Sequence variation at the interface between a nanobody and a DUF2188 protein

The nanobody covers a surface of strands and adjoining loops on a DUF2188 domain-containing protein from Enterobacteriaceae. This surface is largely polar, offering histidine rings, charged side chains and exposed backbone. All structures and outcomes here are computed rather than measured, with the effect of each change inferred from a predicted interface.

Target sequence: MDNYHITKDGDKWKLQKEGNERPSKTATTKNEIVEEMREFMKDKTGSVKIHKEDGRIQEERTYQRKDDPKKSKG

Starting nanobody: EVQLVESGGGLVQPGGSLRLSCAASGGTLSDSYMGWFRQAPGKEREFVAAIYWSGGITAYADSVKGRFTISADNSKNTAYLQMNSLKPEDTAVYYCAKESGNDYADWGQGTLVTVSS

Folding the sequences together gives this model.
Amino acid sequence: MDNYHITKDGDKWKLQKEGNERPSKTATTKNEIVEEMREFMKDKTGSVKIHKEDGRIQEERTYQRKDDPKKSKG
Amino acid sequence: EVQLVESGGGLVQPGGSLRLSCAASGGTLSDSYMGWFRQAPGKEREFVAAIYWSGGITAYADSVKGRFTISADNSKNTAYLQMNSLKPEDTAVYYCAKESGNDYADWGQGTLVTVSS
């Protein structure tokens, strides 16, 4: 299972996989990086923790590539 | 219950460097975020940087990106903040904090950094 984070990175936002030294995606705004993440995660199984500007976790989204449409996240 | 102790603060000239340490004891830090915050006199406490202990994921405030680097040594339960190219505006008491749930719940007592000629 792959674990990712969306974090503030100076005046930009980044999507980065745990253990990697470089982001998978970057964007200028939070909305843009969230959209990039949705597209990036379409064919992946993992979780994404989305952070506030002050570093606190705001939410976590989970993705399953072959999961049935069970609604474990509403 | 994690206890956090900051160290490494001091007086430094503009353009100088300091490395702050945040040693944690009494608990486990893996799978959590450690953040650095600072508070200058008369100002609200502000976010500086954070790191996820087990994954190396970092976050930085605009004012410090490119100058400060956060890191962690899980074997020592210690987080570090390398501060380069220091400016007088960086003068503050620096606090480390550990995230629990959606909030930073455990805080250190602070270490003073003064950047002045």
């Amino acid at each position: 299972m792959d674990n990712y984070h969306i974090t503030k990175d100076g005046d930009k936002w980044k999507l980065q996989k745990e253990g990697n030294e470089r982001p998978s995606k970057t964007a200028t705004t939070k909305n843009e990086i969230v959209e990039e993440m949705r597209e990036f995660m379409k064919d992946k199984t993992g979780s994404v923790k989305i952070h506030k500007e002050d570093g606190r976790i705001q939410e976590e989204r989970t993705y399953q590539r072959k999961d049935d449409p069970k609604k474990s996240k509403g | 219950e994690v206890q956090l102790v900051e160290s490494g603060g001091g007086l430094v000239q503009p353009g100088g460097s300091l490395r702050l340490s945040c040693a944690a004891s009494g608990g486990t830090l893996s799978d959590s975020y450690m953040g650095w915050f600072r508070q200058a006199p008369g100002k609200e406490r502000e976010f500086v940087a954070a790191i996820y202990w087990s994954g190396g994921i970092t976050a930085y405030a605009d004012s410090v990106k490119g100058r400060f680097t956060i890191s962690a040594d899980n074997s020592k339960n210690t987080a570090y903040l390398q501060m380069n190219s220091l400016k007088p505006e960086d003068t503050a008491v620096y606090y480390c904090a550990k995230e629990s749930g959606n909030d930073y719940a455990d805080w250190g007592q602070g270490t003073l950094v003064t950047v002045s000629s």

Residues are numbered sequentially along each chain, without an antibody numbering scheme. In the starting model, binder Tyr33 of CDR1 and Tyr52 and Ile57 of CDR2 gather around target His5. Binder Gly55, Thr58 and Tyr60 form hydrogen bonds through their backbones, while CDR3 lies against the target loop from Asp54 to Ile57. Each variant is made from, and compared with, the best design so far, termed the parent.

(1) The first variant has glutamine in place of Tyr52, which rests against target His5 and Glu18, and threonine in place of Ser54, which has no stable contact. The prediction is reduced binding. No reliable pose emerges, although loss of the aromatic packing is a plausible cause. The starting design remains the parent.

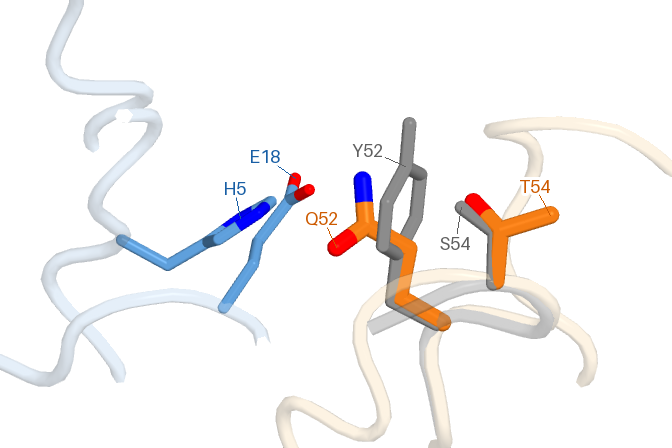
Gln52 and Thr54 are overlaid on the parent's pose near target His5 and Glu18, with old side chains gray, new ones orange and target residues blue. The close-ups each come from a single predicted structure, whose polar contacts are dashed; some don't hold up in repeat predictions, and the text doesn't count them.

(2) Glutamine in place of Tyr52 is now paired with histidine in place of Thr58, which hydrogen-bonds to target Thr7 through its backbone and to Lys14 through both backbone and side chain. Once these mutations are made, the binder is expected to grip more loosely than the parent. Its placement is uncertain, but histidine may be unable to reproduce the hydroxyl's bond.

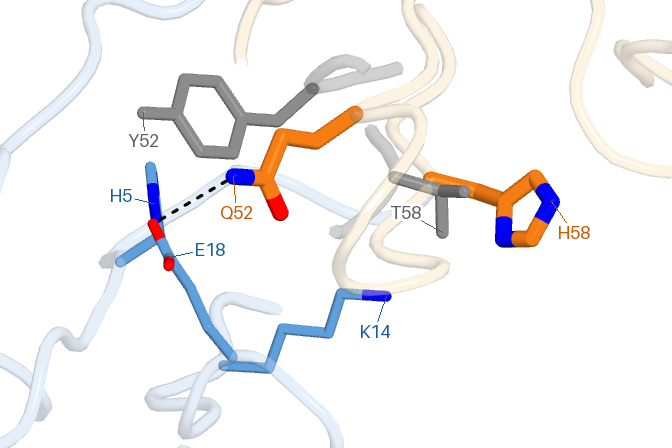
Binder Gln52 and His58 are shown with target His5, Lys14 and Glu18.

(3) This variant has glycine in place of Tyr33, tyrosine in place of Ile57 and aspartate in place of Tyr104. The original residues touch, respectively, target His5 and His51; His5, Gln16 and Glu18; and Gly55 and Arg56. The modelled binder is likely looser than the parent. Without a dependable structure, the loss of two rings cannot be separated from possible crowding by the new one.

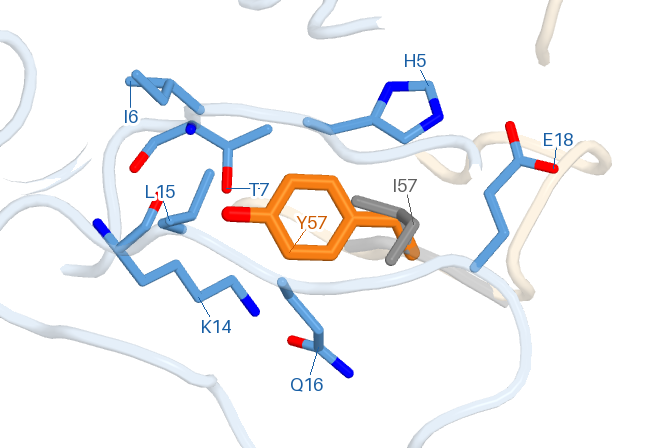
Binder Tyr57 is overlaid on the parent's pose near target His5, Thr7, Gln16 and Glu18.

(4) Arginine in place of binder Gly55, whose backbone bonds to that of target Gly19, accompanies glutamine in place of Thr58, the partner of target Lys14. The computed result is weaker binding. The new contacts are unresolved, and either longer side chain could disturb the hydrogen bonding of CDR2.

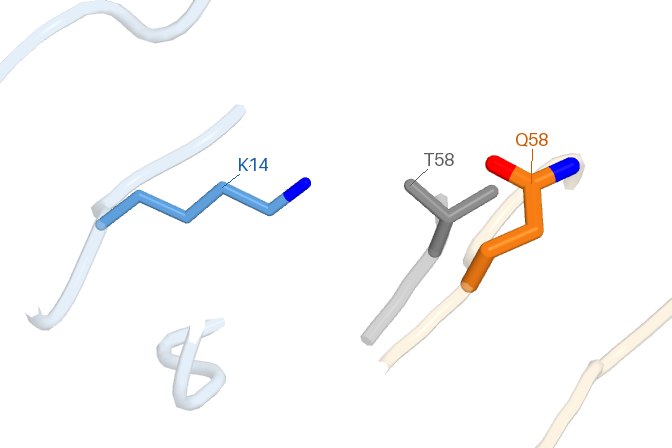
Glutamine in place of binder Thr58 is shown beside target Lys14.

(5) Here the binder has glutamine in place of Ala59, tyrosine in place of Asn102 and serine in place of Asp103. The alanine lies against target Thr7, the asparagine grazes target Arg56 and Ile57, and the aspartate forms a salt bridge with that arginine. With these changes, a looser grip is predicted. No pose is trustworthy, but the missing charge pair may contribute.

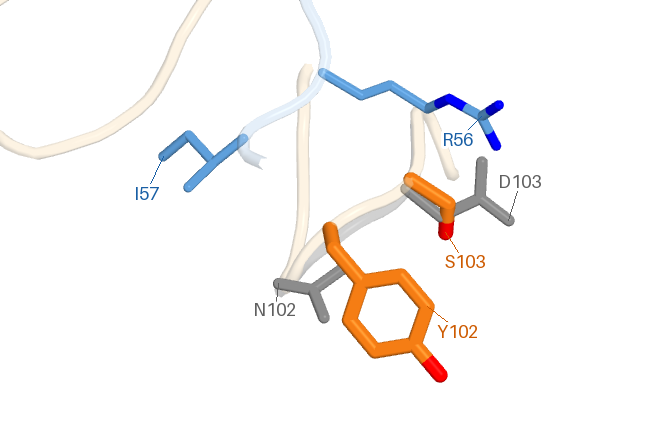
Binder Tyr102 and Ser103 are overlaid on the parent's pose beside target Arg56 and Ile57.

(6) Alanine in place of binder Gly55 adds a methyl group near target Gly19, and serine in place of Ala59 adds a hydroxyl near target Thr7. Binding is modelled as likely looser than the parent's. The geometry is undetermined; the loop may need glycine's conformational freedom, or the hydroxyl may suit its site poorly.

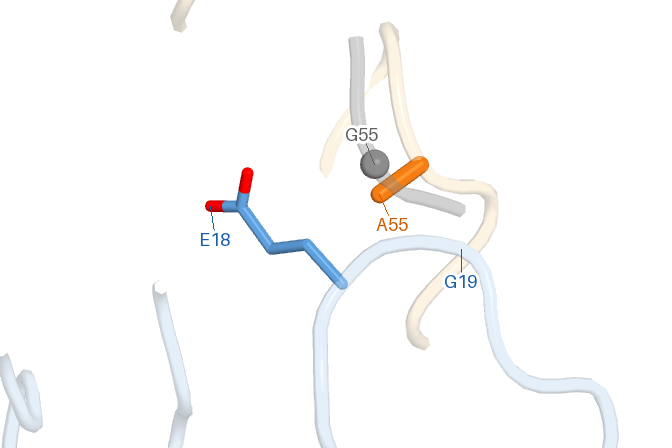
Alanine in place of binder Gly55 is shown with target Glu18 and Gly19.

(7) Arginine in place of Tyr33 and serine in place of Tyr52 alter both rings beside target His5, the first of which also hydrogen-bonds to target His5 and His51. The prediction is reduced binding. The complex cannot be placed with confidence, though neither replacement seems likely to reproduce the original packing. The parent is still the starting design.

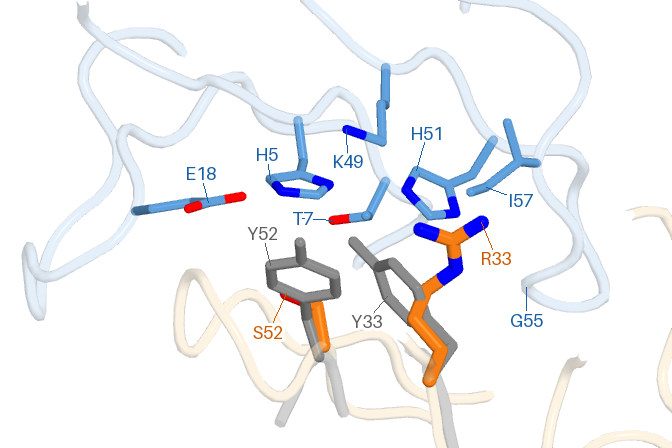
Binder Arg33 and Ser52 are overlaid on the parent's pose near target His5, Glu18 and His51.

(8) CDR3 receives alanine in place of Gly101, lysine in place of Asn102 and tryptophan in place of Tyr104. The glycine has no consistent partner, the asparagine brushes target Arg56 and Ile57, and the tyrosine covers target Gly55 and Arg56. Once these mutations are made, the binder is expected to grip more tightly than the parent. Trp104 keeps the tyrosine's packing and adds a hydrogen bond to the backbone of target Asp54, presumably through its indole NH. Lys102 lies against target Ile57, a contact suited to its aliphatic stem, while Ala101 remains unengaged. The gain cannot be assigned to one mutation, and all three pass into the new parent.

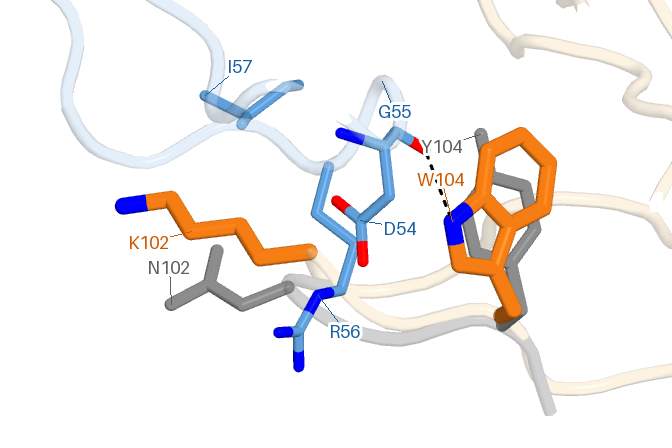
Binder Trp104 and Lys102 are shown with target Asp54, Gly55, Arg56 and Ile57.

(9) This parent receives glutamine in place of Tyr52 and valine in place of Ile57. Both original residues touch target His5 and Glu18, and the isoleucine also meets target Gln16. The modelled binder is likely far looser than the parent. No convincing pose results; shrinking both side chains may leave this patch poorly covered in the present background.

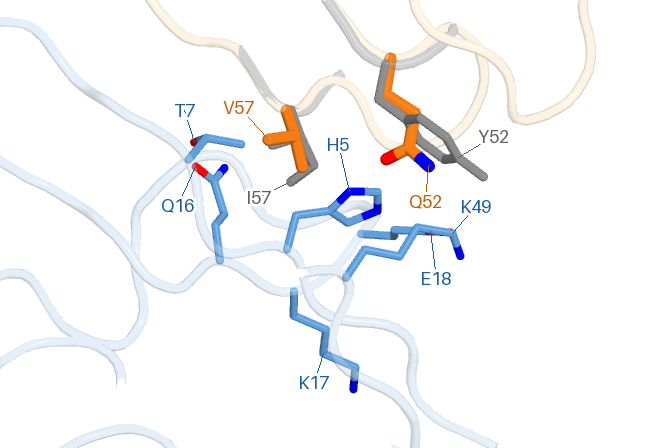
Binder Val57 and Gln52 are overlaid on the parent's pose near target His5, Gln16 and Glu18.

(10) Valine in place of binder Ile57 is next combined with alanine in place of Tyr33, which in the parent hydrogen-bonds to target His5 and rests against both His5 and His51. The prediction is enhanced binding. Val57 retains the isoleucine's partners, whereas Ala33 makes no lasting contact. Binder Tyr52 leaves target Glu18, gaining contact with target Thr7 and His51 and a hydrogen bond to the backbone of target Gly55. Removing one ring may therefore give its neighbour room to settle, although neither mutation is tested alone. Both are carried forward.

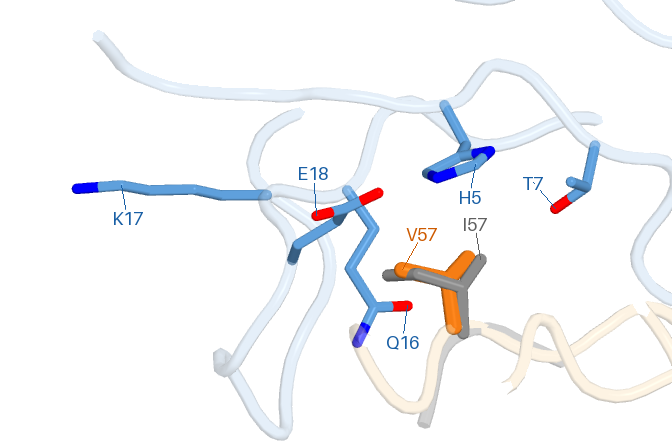
Valine in place of binder Ile57 is shown with target His5, Gln16 and Glu18.

(11) Asparagine in place of Asp31, a CDR1 residue without a regular partner, accompanies glutamine in place of Tyr52. That tyrosine now contacts target His5, Thr7 and His51, and hydrogen-bonds to target His51 and the Gly55 backbone. With these changes, the binder is predicted to hold more tightly than the parent. Gln52 touches only target His5, while binder Glu99 regains a hydrogen bond, present at the start, to the backbone of target Ile57. These contacts do not readily explain the gain. The earlier Gln52 variants all retain Tyr33, so glutamine's effect may depend on its neighbours; removing the charge at binder position 31 could also help. This variant becomes the parent.

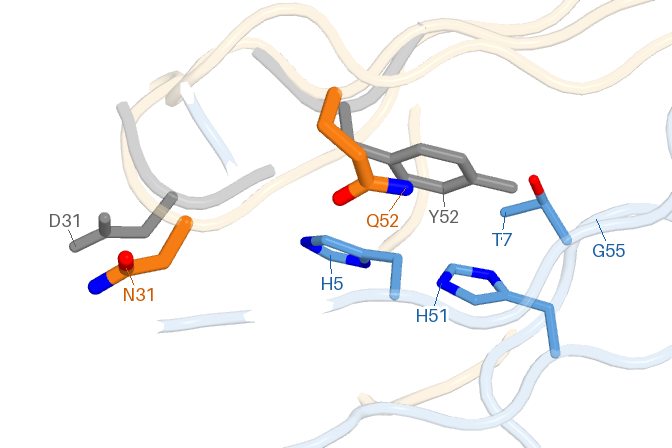
Binder Gln52 and Asn31 are shown with target His5, Thr7, His51 and Gly55.

(12) The binder takes asparagine in place of Gly55, leucine in place of Glu99 and tyrosine in place of Trp104. The original residues hydrogen-bond to the target backbone at Gly19, Ile57 and Asp54, respectively. Binding is modelled as likely far looser than the parent's. The pose is unresolved, but leucine's side chain cannot hydrogen-bond, and the other bonds may also suffer.

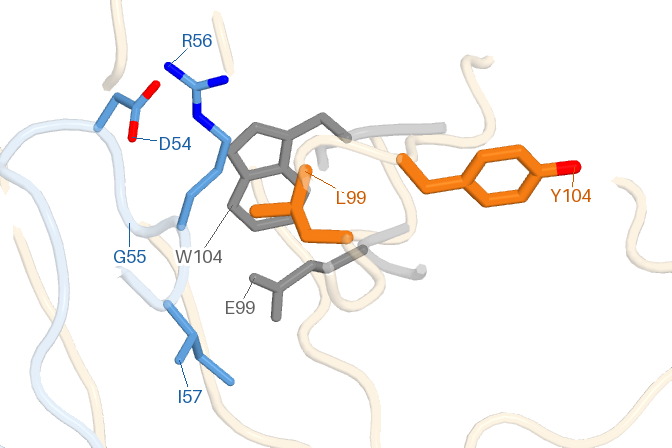
Binder Tyr104 and Leu99 are overlaid on the parent's pose beside target Asp54 to Ile57.

(13) Asparagine in place of Gln52 shortens a side chain touching target His5, and aspartate in place of binder Gly55 introduces a charge beside target Gly19. The prediction is greatly reduced binding. No reliable contacts can be read, although shorter reach, loop strain and repulsion from target Glu18 are all possible.

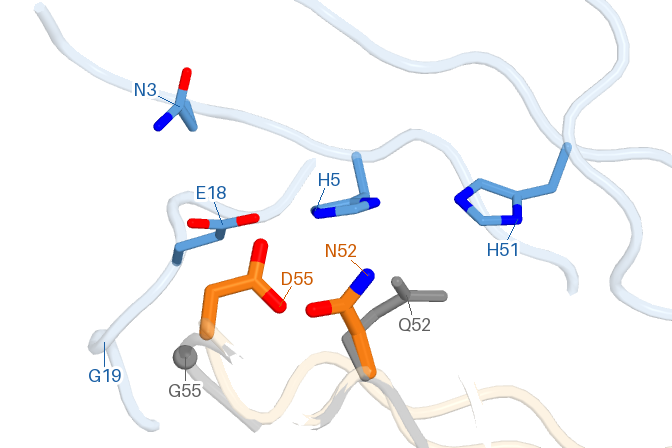
Binder Asp55 and Asn52 are overlaid on the parent's pose near target His5, Glu18 and Gly19.

(14) Aspartate in place of binder Gly55 is paired with valine in place of Ala59, which sits against target Thr7. Once both are made, the expected grip is much looser than the parent's. The arrangement is uncertain; the aspartate shared with the preceding variant is a candidate cause, but branched valine could also crowd the threonine.

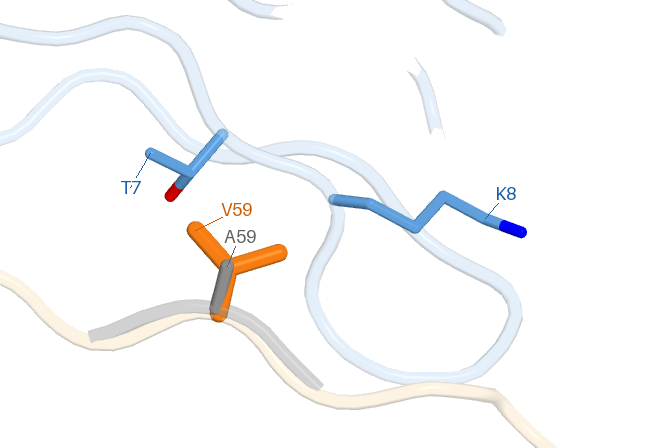
Binder Val59 is overlaid on the parent's pose beside target Thr7 and Lys8.

(15) The binder has asparagine in place of both Gly55, the partner of target Gly19, and Val57, which contacts target His5, Gln16 and Glu18. The modelled binder is likely much looser than the parent. It adopts no clear pose, perhaps because the loop loses flexibility while a compact nonpolar contact becomes polar.

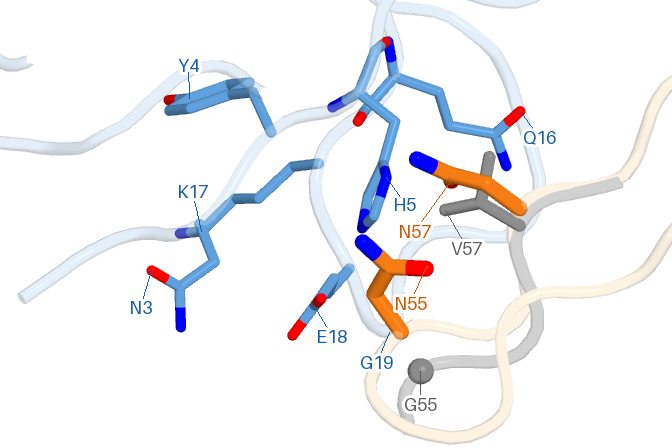
Binder Asn57 and Asn55 are overlaid on the parent's pose near target His5, Gln16, Glu18 and Gly19.

(16) Lysine in place of Ser54, which only skims target Glu18, accompanies serine in place of binder Gly55, opposite target Gly19. The computed result is a large reduction in binding. No dependable structure supports a salt bridge from the lysine, and even serine may be unable to take glycine's place in the loop.

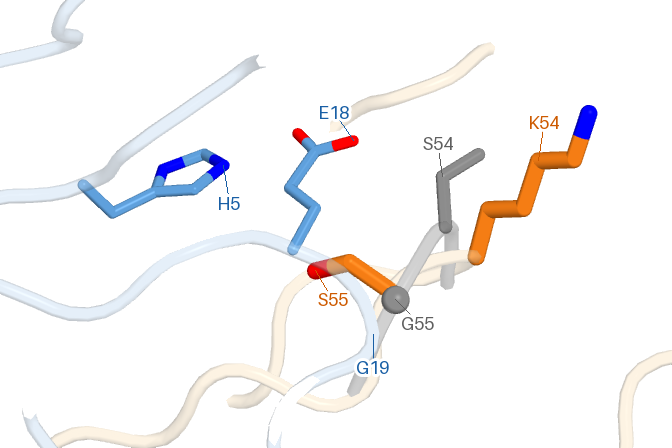
Binder Ser55 and Lys54 are shown with target His5, Glu18 and Gly19.

(17) Threonine in place of binder Gly55 and isoleucine in place of Thr58 alter residues bonded to target Gly19 and to target Thr7 and Lys14, respectively. With these changes, a far looser grip than the parent's is predicted. The contacts are undetermined, but isoleucine lacks the bonding hydroxyl, and branched threonine may strain the loop.

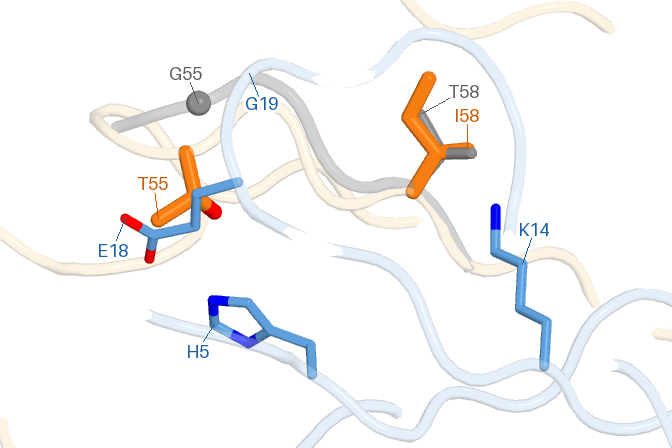
Binder Ile58 and Thr55 are overlaid on the parent's pose near target His5, Lys14, Glu18 and Gly19.

The best design overall is variant 11, which differs from the start by Asn31, Ala33, Gln52, Val57, Ala101, Lys102 and Trp104. It is predicted to bind far better than the starting nanobody, with moderate confidence in the modelled interface.

Final nanobody: EVQLVESGGGLVQPGGSLRLSCAASGGTLSNSAMGWFRQAPGKEREFVAAIQWSGGVTAYADSVKGRFTISADNSKNTAYLQMNSLKPEDTAVYYCAKESAKDWADWGQGTLVTVSS

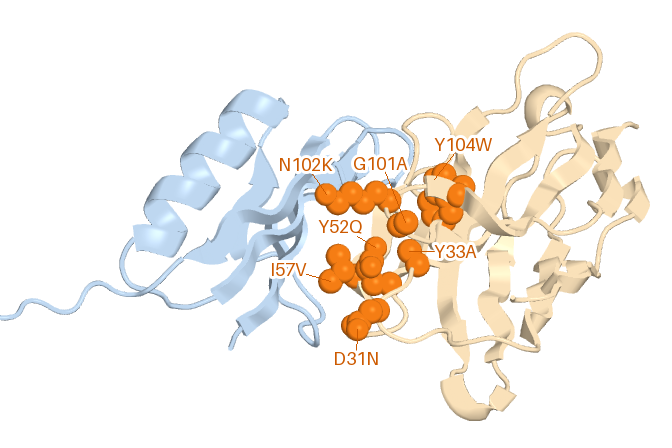
The final complex is shown with the target pale blue, the binder pale orange and side chains that differ from the start as orange spheres.

The predictions favor a binder that preserves backbone hydrogen bonding along CDR2 and the adjoining framework: Gly55 with target Gly19, Thr58 with target Thr7 and Lys14, and Tyr60 with target Lys8 and Gly10. Around target His5 and Thr7, they favor modest side chains in combination, namely binder Gln52, Val57 and Ala59, with a small residue at position 33. Binder Phe47, against target Asp54 and Gly55, and Lys65, paired with target Asp9, extend the interface but are never varied. Binder Asp62 is likewise untested, despite lying near the like charge of target Asp11.

At the target loop from Asp54 to Ile57, the favored CDR3 supplies an aromatic hydrogen-bond donor at position 104, an acid at 103 for target Arg56, a long side chain at 102 and a hydrogen-bonding glutamate at 99. The predictions weigh most consistently against replacing binder Gly55, and also disfavor variants that lose the Thr58 hydroxyl, enlarge Ala59 or remove either of these CDR3 acids. Because every variant carries several mutations, these preferences are inferences about combinations and may shift with the neighbouring residues.